A lysine stands out at this site, projecting from a helix beside two leucines and offering a binder both a positive charge and a long hydrocarbon stem. It belongs to a response regulator from Burkholderiales, of which the sequence here may be a single domain. The binder is a nanobody (VHH).

Target sequence: MTALMPTVLLFEPHFVLRRTVAAAARQLGIAEVHEAATLHAADKLARLQRYDLVIIALDGAAVADIDAFAKRCNASRVIGLQAPGSSVHCAAVSDTLHKPLKVKSLLGYLKARHVAVMSDSAEAGPG

Starting nanobody: QVQLVESGGGLVQPGRSLRLSCAASGYSVSYYTMAWYRQAPGKQRELVASIFPSGRTKYADSVKGRFTISRDNGKNTVYLQMNSLKPEDTAVYYCNVVTDDYWGQGTQVTVSS

In silico complex, binder last:
């Protein structure tokens, strides 16, 4: 039986980080990553489907716009990518990772989410 | 340099078919979410169909069962096969790279007796 991959929306304007993570996650089979380079694109994608995880670059748009998006995006979990020296607070963001990031650190996070999603699906029931 | 070039529009009678093409350069259509939108005169632009990097598709309710979005990675082109066309399908059709919110110039489709 093929395990279901979590669906992930990655809003990150920086091409290299965004593209590399998405390509690696697909190659490793740990997540179906949908990329957004702008917050407007992220909003369009979030209206097309529900995501298991939304990752938001907190330095990628105005804070008020990010906060509004994070509250509306209808995801199981929302995490932020924090710029150096920044402490943007967004109530709908449940965890943050700090830039500069290594791609493998983000992939490690996605791998951990892949395992958790598989466990939740396998035990889905009255619990 | 990114470019999206739509083609295949035209004037057709109700019940007929058209196939729209969106040739992309500067992007790989297999990496990104691609979509077709349409805009009728005096109306807001609306989503018609989308294709995700995985190949999964979604459709507006008004076109389900009549339209099919697809892609050819070798030609780096996205298609919209439009069957059983109705006058209500009359619009300018736009190709969109959802990831970057980049748009083509549009191609006119007119369905009329």
């Amino acid at each position: 039986m093929t395990a279901l991959m979590p669906t992930v929306l990655l809003f990150e304007p920086h091409f290299v980080l965004r593209r590399t993570v998405a390509a690696a996650a697909r190659q490793l089979g740990i997540a179906e990553v949908h990329e957004a380079a702008t917050l407007h694109a992220a909003d369009k994608l979030a209206r097309l489907q529900r995501y298991d995880l939304v990752i938001i670059a907190l330095d990628g748009a105005a804070v008020a716009d990010i906060d509004a998006f994070a509250k509306r995006c209808n995801a199981s979990r929302v995490i932020g990518l924090q710029a150096p020296g920044s402490s943007v607070h967004c109530a709908a963001v449940s965890d943050t990772l700090h830039k500069p990031l290594k791609v493998k650190s983000l992939l490690g996070y996605l791998k951990a989410r892949h395992v958790a999603v598989m466990s939740d699906s396998a035990e889905a029931g009255p619990g | 340099q990114v470019q999206l070039v739509e083609s295949g529009g035209g004037l057709v009678q109700p019940g007929r078919s058209l196939r729209l093409s969106c040739a992309a350069s500067g992007y790989s259509v297999s990496y990104y979410t691609m979509a077709w939108y349409r805009q009728a005169p005096g109306k807001q632009r609306e989503l018609v169909a989308s294709i995700f990097p995985s190949g999964r598709t979604k459709y507006a309710d008004s076109v389900k069962g009549r339209f099919t979005i697809s892609r050819d990675n070798g030609k780096n082109t996205v298609y919209l096969q439009m069957n059983s066309l109705k006058p209500e399908d009359t619009a300018v059709y736009y190709c969109n790279v959802v990831t970057d919110d980049y748009w083509g110039q549009g191609t006119q489709v007119t369905v009329s007796s």

All structures and binding effects below are computed, and none has been measured. Numbering runs sequentially along each chain and follows no antibody scheme. Every mutation is in the nanobody, and each candidate is built from the running best and compared with it.

## Candidate 1: p.Asp101Asn

Asp101, in CDR3, forms a salt bridge with the target's Lys44 and both hydrogen-bonds to and rests against its His40. Changing it to asparagine is predicted to destabilize the complex, so the starting design stays.

Asn101 only grazes Lys44 and loses the His40 contacts. The two side chains are nearly the same size, which points to the missing negative charge as the cause.

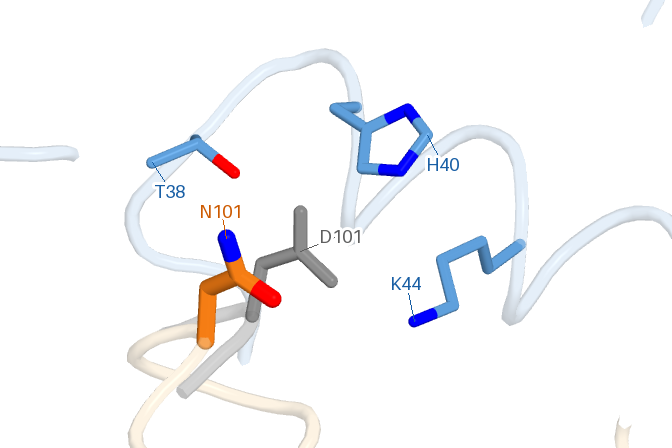
The p.Asp101Asn site, with the old side chain in gray, the new one in orange, and target Thr38, His40 and Lys44 in blue. Only one of the repeated predictions is pictured each time, with dashes for its possible hydrogen bonds; only those that persist from model to model count as bonds in the text.

## Candidate 2: p.Ser28Thr + p.Ser50Val

Ser28 in CDR1 has no lasting contact with the target, while Ser50 in CDR2 just brushes target Leu48. Together, the mutations are predicted to stabilize the complex, and both enter the running best.

Thr28 still makes no consistent contact, but Val50 packs against Leu48, and the backbone of binder Ser30 gains a hydrogen bond to target Arg26. A nonpolar side chain meeting a leucine is a plausible explanation, though this pair alone cannot assign the credit.

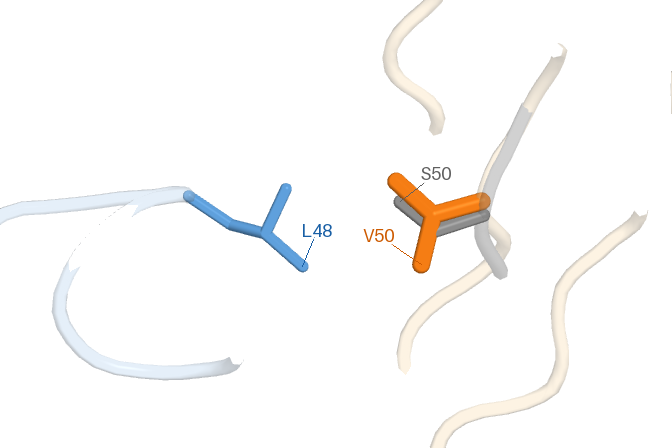
The p.Ser50Val mutation beside target Leu48.

## Candidate 3: p.Thr33Asp + p.Phe52Leu

Thr33 in CDR1 lies against target Leu45, and Phe52 in CDR2 against target His34 and Leu48. This pair is predicted to destabilize the complex severely and is dropped.

The model cannot place the nanobody reliably, so there are no new contacts to interpret. Putting a charge beside a leucine could be costly, as could removing an aromatic ring, but the effects cannot be separated here.

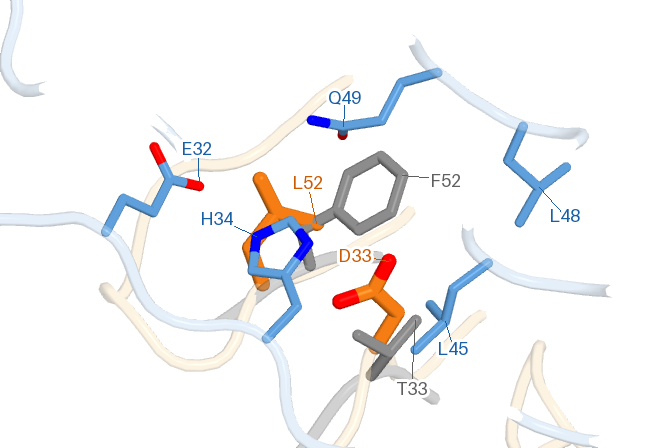
The p.Thr33Asp + p.Phe52Leu sites with target Glu32, His34, Leu45, Leu48 and Gln49.

## Candidate 4: p.Tyr32Trp

The binder's Tyr32, in CDR1, leans on target Arg19. Tryptophan here is predicted to destabilize the complex, and tyrosine is retained.

The larger ring keeps Arg19 and also reaches target Phe15, but the backbone hydrogen bond from binder Ser30 to target Arg26 disappears. Accommodating the indole may shift the loop at a cost that the added packing does not repay.

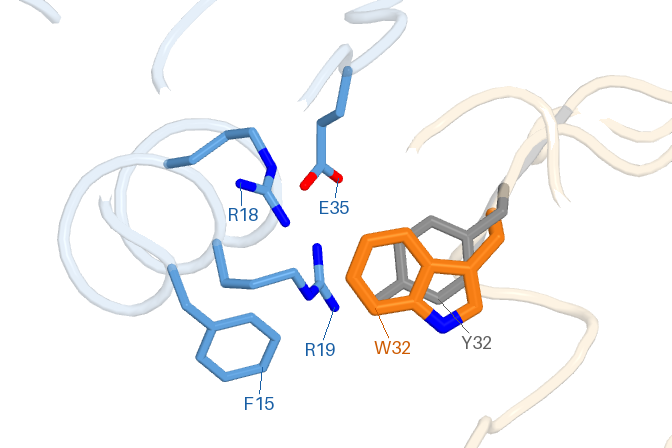
The p.Tyr32Trp mutation among target Phe15, Arg18, Arg19 and Glu35.

## Candidate 5: p.Val98Leu

Val98 in CDR3 sits against target Lys44 and Leu45. With leucine, the predicted stability of the complex is essentially unchanged, so the running best keeps valine.

Leu98 touches the same residues, while Lys44 loses its packing with binder Tyr37 and its hydrogen bond with binder Asn96. The longer side chain seems to fit, with any benefit perhaps offset by those losses.

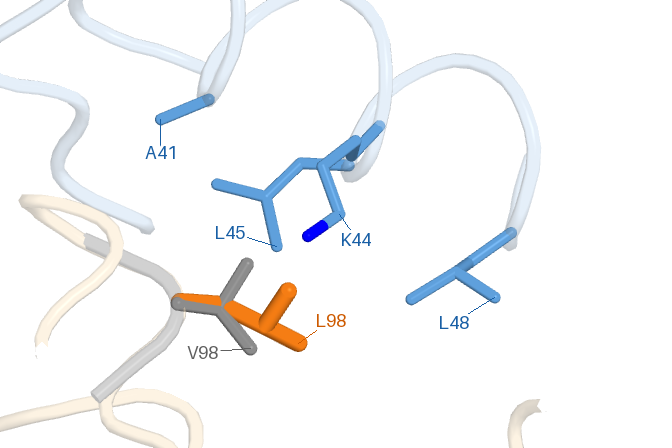
The p.Val98Leu site with target Ala41, Lys44, Leu45 and Leu48.

## Candidate 6: p.Val98Ala + p.Asp101Thr

In the running best, Val98 contacts target Lys44 and Leu45, while Asp101 pairs with Lys44 and hydrogen-bonds to target Thr38. Replacing both CDR3 residues is predicted to destabilize the complex greatly, and neither mutation is kept.

Ala98 makes only glancing contact with target Ala41 and Leu45, as does Thr101 with target Thr38 and His40. Binder Val50 also comes off target Leu48. Losing nonpolar bulk and a salt bridge together probably explains the damage, in unknown shares.

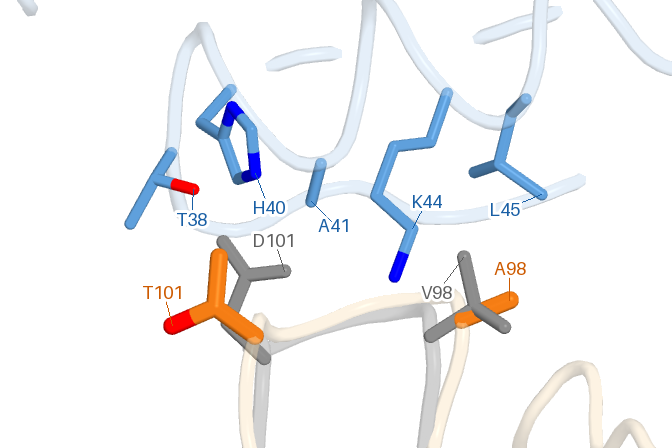
The p.Val98Ala + p.Asp101Thr sites with target Thr38, His40, Ala41, Lys44 and Leu45.

## Candidate 7: p.Ser54Gly

Ser54 in CDR2 hydrogen-bonds to target Glu32. Removing its side chain is predicted to stabilize the complex, and Gly54 joins Thr28 and Val50 in the running best.

Glycine bonds to Glu32 through its backbone, and its conformational freedom may let the loop turn more comfortably. The contacts alone do not explain the gain, since binder Ser30 loses its bond to target Arg26 and binder Tyr37 its packing against target Lys44.

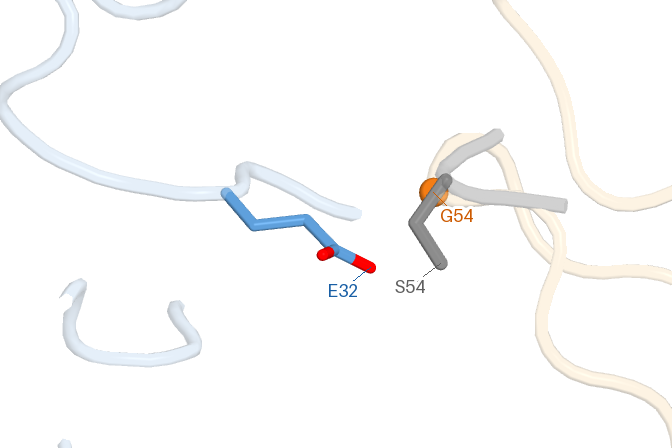
The p.Ser54Gly mutation next to target Glu32.

## Candidate 8: p.Phe52Leu

Phe52, which spans target His34 and Leu48, now changes by itself. The mutation is predicted to destabilize the complex and is discarded.

Leu52 holds His34 but no longer reaches Leu48. New hydrogen bonds from the binder's Tyr31 backbone to target Arg26, and from its Tyr32 to target Arg19, apparently fail to compensate. The breadth of the ring likely lets CDR2 cover the target's strand and helix at once.

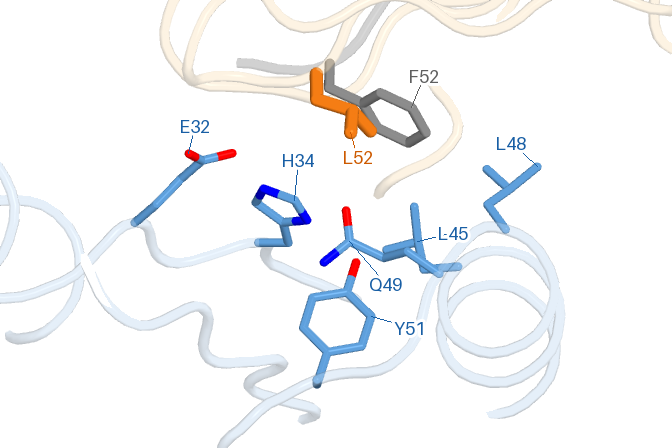
The p.Phe52Leu site with nearby target residues including His34, Leu45 and Leu48.

## Candidate 9: p.Val50Ser

Val50 rests on target Leu48, and this mutation restores the original serine while leaving binder Thr28 in place. The reversion is predicted to destabilize the complex, so valine stays.

Ser50 again scarcely reaches Leu48. This isolates one half of candidate 2 and supports a contribution from valine itself, probably through nonpolar packing.

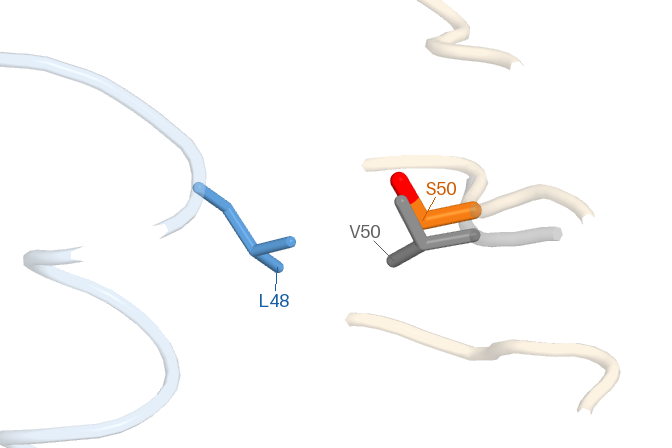
The p.Val50Ser mutation beside target Leu48.

## Candidate 10: p.Thr28Asp

Thr28 in CDR1 has no regular partner on the target. An aspartate there is predicted to destabilize the complex, leaving the running best as it is.

Asp28 has no regular partner either, so the contacts offer no explanation. An effect on loop shape or longer-range electrostatics is possible.

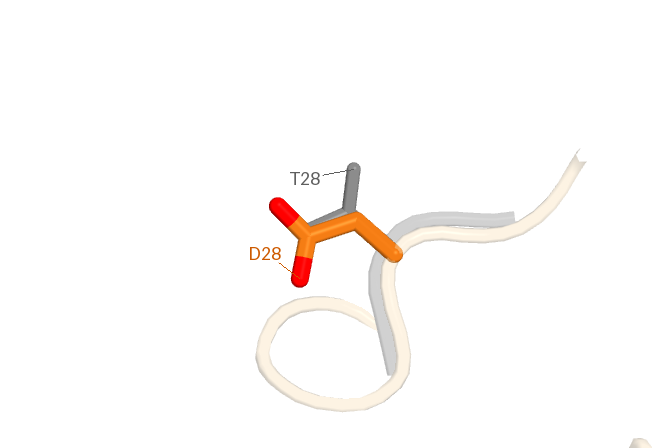
The p.Thr28Asp site, with no target residue near enough to draw.

## Candidate 11: p.Tyr31Phe

Tyr31 in CDR1 currently lies against target Arg19 and Arg26. Removing its hydroxyl is predicted to leave the complex about as stable as before, and the mutation is not adopted.

Phe31 keeps Arg19 and lets go of Arg26, suggesting that neither the hydroxyl nor the Arg26 contact contributes much.

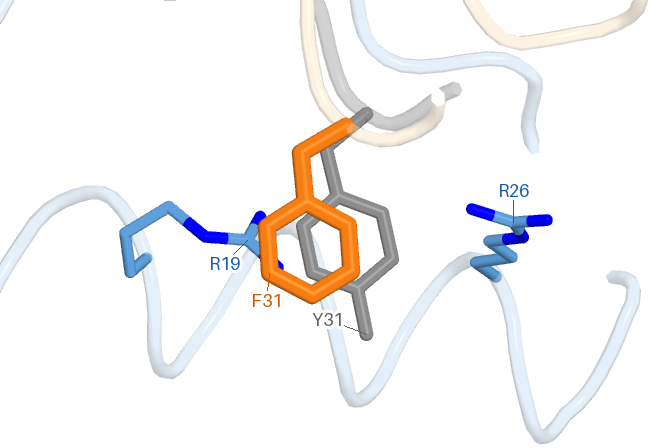
The p.Tyr31Phe mutation with target Arg19 and Arg26.

## Candidate 12: p.Val98Met

A flexible methionine replaces the CDR3 valine that touches target Lys44 and Leu45. The predicted effect on stability is roughly neutral, so Val98 remains.

Met98 preserves those contacts and extends to target Leu48. As with leucine, extra size brings no clear reward, so valine may already supply the packing that matters.

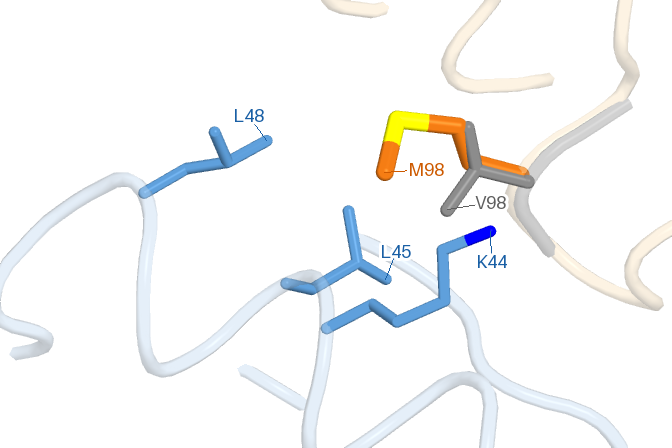
The p.Val98Met site with target Lys44, Leu45 and Leu48.

## Candidate 13: p.Thr99Val

Thr99 in CDR3 packs against target Glu35, hydrogen-bonds to that residue's backbone, and pairs backbone to backbone with target Ala37. Valine, similar in shape but lacking the hydroxyl, is predicted to stabilize the complex and is carried forward.

Val99 gives up the hydrogen bond to Glu35, keeps the Ala37 pairing, and lies against both Glu35 and target Ala36. Elsewhere, binder Asp101 gains a hydrogen bond to target His40, binder Tyr37 loses one to target Lys44, and binder Val50 loses its packing with target Leu48. A methyl may suit this spot better because a hydroxyl must shed water to enter it.

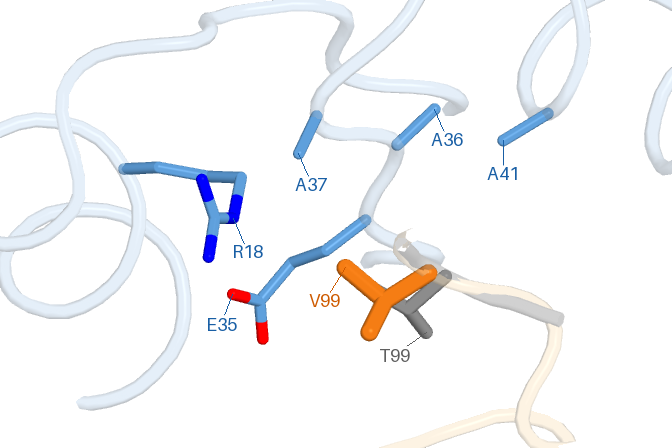
The p.Thr99Val mutation among target Arg18, Glu35, Ala36, Ala37 and Ala41.

## Candidate 14: p.Tyr31Trp

In the new running best, Tyr31 rests only on target Arg19. Tryptophan is predicted neither to stabilize nor to destabilize the complex appreciably, and tyrosine stays.

Trp31 touches target Phe15 as well as Arg19. The added contact may be too exposed to be worth much.

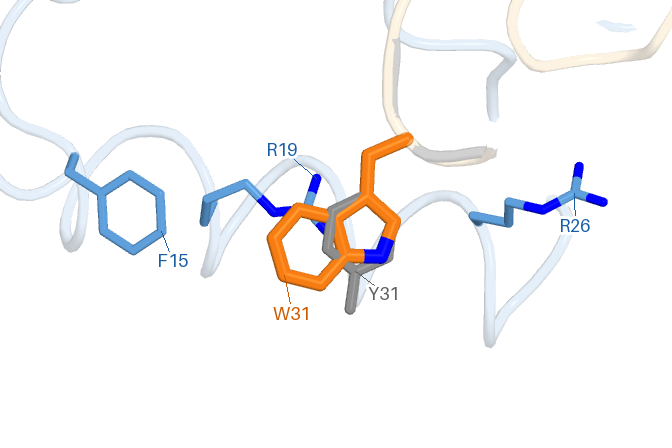
The p.Tyr31Trp site with target Phe15, Arg19 and Arg26.

## Candidate 15: p.Tyr31Phe

Phenylalanine again replaces the tyrosine lying on target Arg19, this time with binder Val99 present. Predicted stability hardly moves, and the running best is unchanged.

Phe31 keeps the Arg19 contact, while hydrogen bonds return between the binder's Ser30 backbone and target Arg26, and between its Tyr37 and target Lys44. These bonds come and go across candidates and seem poor guides to the outcome.

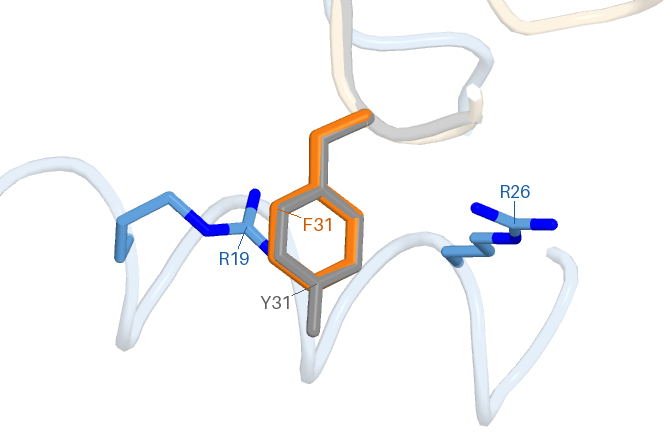
The p.Tyr31Phe mutation alongside target Arg19 and Arg26.

## Candidate 16: p.Pro53Leu

Pro53 in CDR2 sits against target His34. Leucine in its place is predicted to destabilize the complex and is not kept.

Leu53 retains His34 and adds target Glu32, so lost contact is not the explanation. Proline restricts the backbone and may help hold CDR2 in a shape that fits the target.

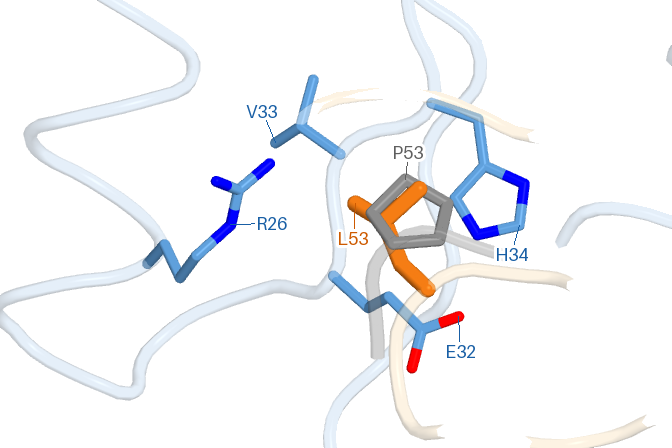
The p.Pro53Leu site with target Arg26, Glu32, Val33 and His34.

## Candidate 17: p.Val99Thr + p.Asp101Tyr

Val99 lies along target Glu35, Ala36 and Ala37, while Asp101 engages target His40 and forms the salt bridge to Lys44. The double mutation is predicted to destabilize the complex strongly, so both residues stay as they are.

Thr99 resumes its earlier contacts. Tyr101 hydrogen-bonds to His40 and packs against His40 and Lys44, but the salt bridge is gone, as is binder Asn96's bond to Lys44. Undoing candidate 13 should cost something, and the larger loss here suggests that a ring cannot stand in for the charge at position 101.

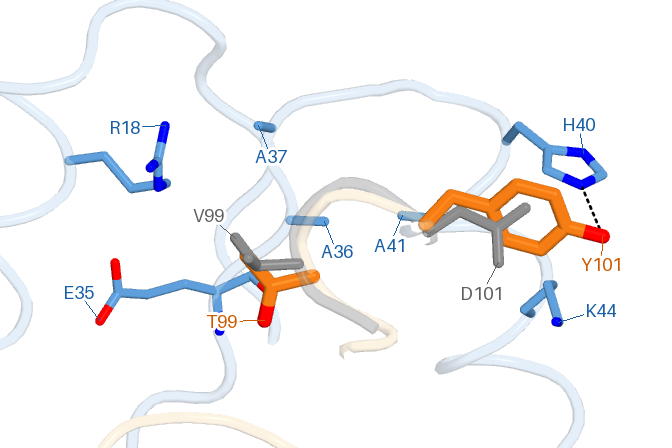
The p.Val99Thr + p.Asp101Tyr sites with target residues including Glu35, Ala36, Ala37, His40 and Lys44.

## Candidate 18: p.Tyr31Arg

This mutation puts a positive charge where Tyr31 meets target Arg19. The complex is predicted to be about equally stable, and tyrosine is retained.

Arg31 still packs against Arg19 despite the nearby like charge. Arginines can stack, and water may soften their repulsion. Like the aromatic replacements, it points to a tolerant position.

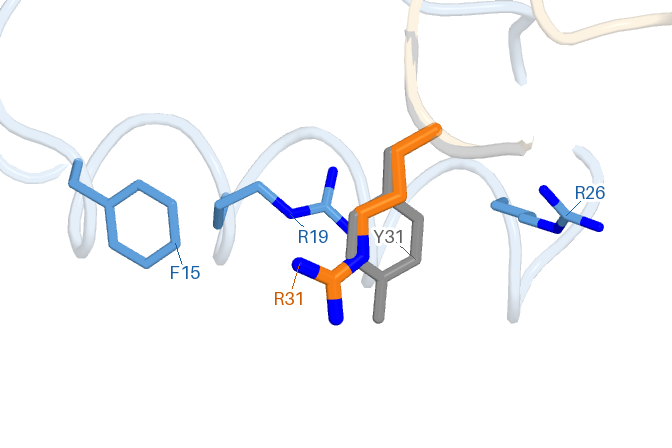
The p.Tyr31Arg mutation with target Phe15, Arg19 and Arg26.

## What the predictions favor

The best design overall is candidate 13, carrying p.Ser28Thr + p.Ser50Val + p.Ser54Gly + p.Thr99Val. Together these are predicted to stabilize the complex greatly relative to the start, and the interface is modelled with confidence.

Final nanobody: QVQLVESGGGLVQPGRSLRLSCAASGYTVSYYTMAWYRQAPGKQRELVAVIFPGGRTKYADSVKGRFTISRDNGKNTVYLQMNSLKPEDTAVYYCNVVVDDYWGQGTQVTVSS

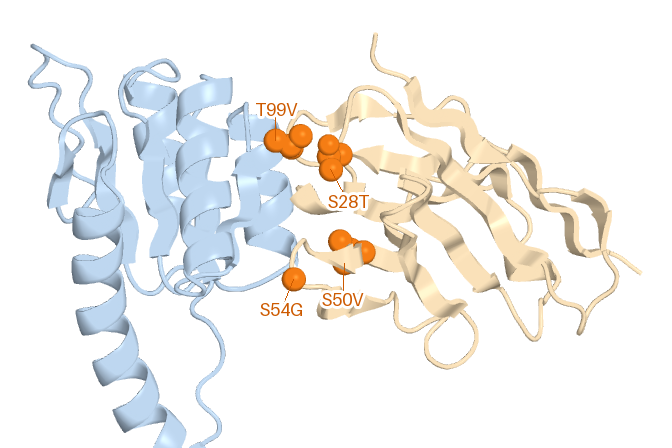
The whole final complex, with the target in pale blue, the binder in pale orange, and side chains that differ from the start as orange spheres.

In CDR3, the predictions favor a negative charge flanked by nonpolar packing. Binder Asp101 meets target His40 and Lys44, with binder Asn96 and framework Tyr37 also contacting the lysine. Valine, leucine and methionine serve about equally at binder position 98, while position 99 prefers valine to threonine and pairs its backbone with target Ala37.

In CDR2, they favor Phe52 across target His34 and Leu48, followed by Pro53 and Gly54. Valine beats serine at binder position 50, although its Leu48 packing is absent from the final model. Binder Arg56 and Lys58 hydrogen-bond to target Gln49 and the Leu48 backbone, respectively, but their importance is untested. In CDR1, Tyr32 lies on target Arg19 and Glu35, Thr33 rests on target Leu45, and position 31 accepts every large side chain tried.

The predictions argue against removing the binder's charge at 101, putting leucine at 52 or 53, enlarging 32 to tryptophan, or placing aspartate at 28. Aspartate at 33 and alanine at 98 are suspect too, though each appears only in a double mutant. Reaching more of this target with a bigger side chain is not enough to improve predicted binding.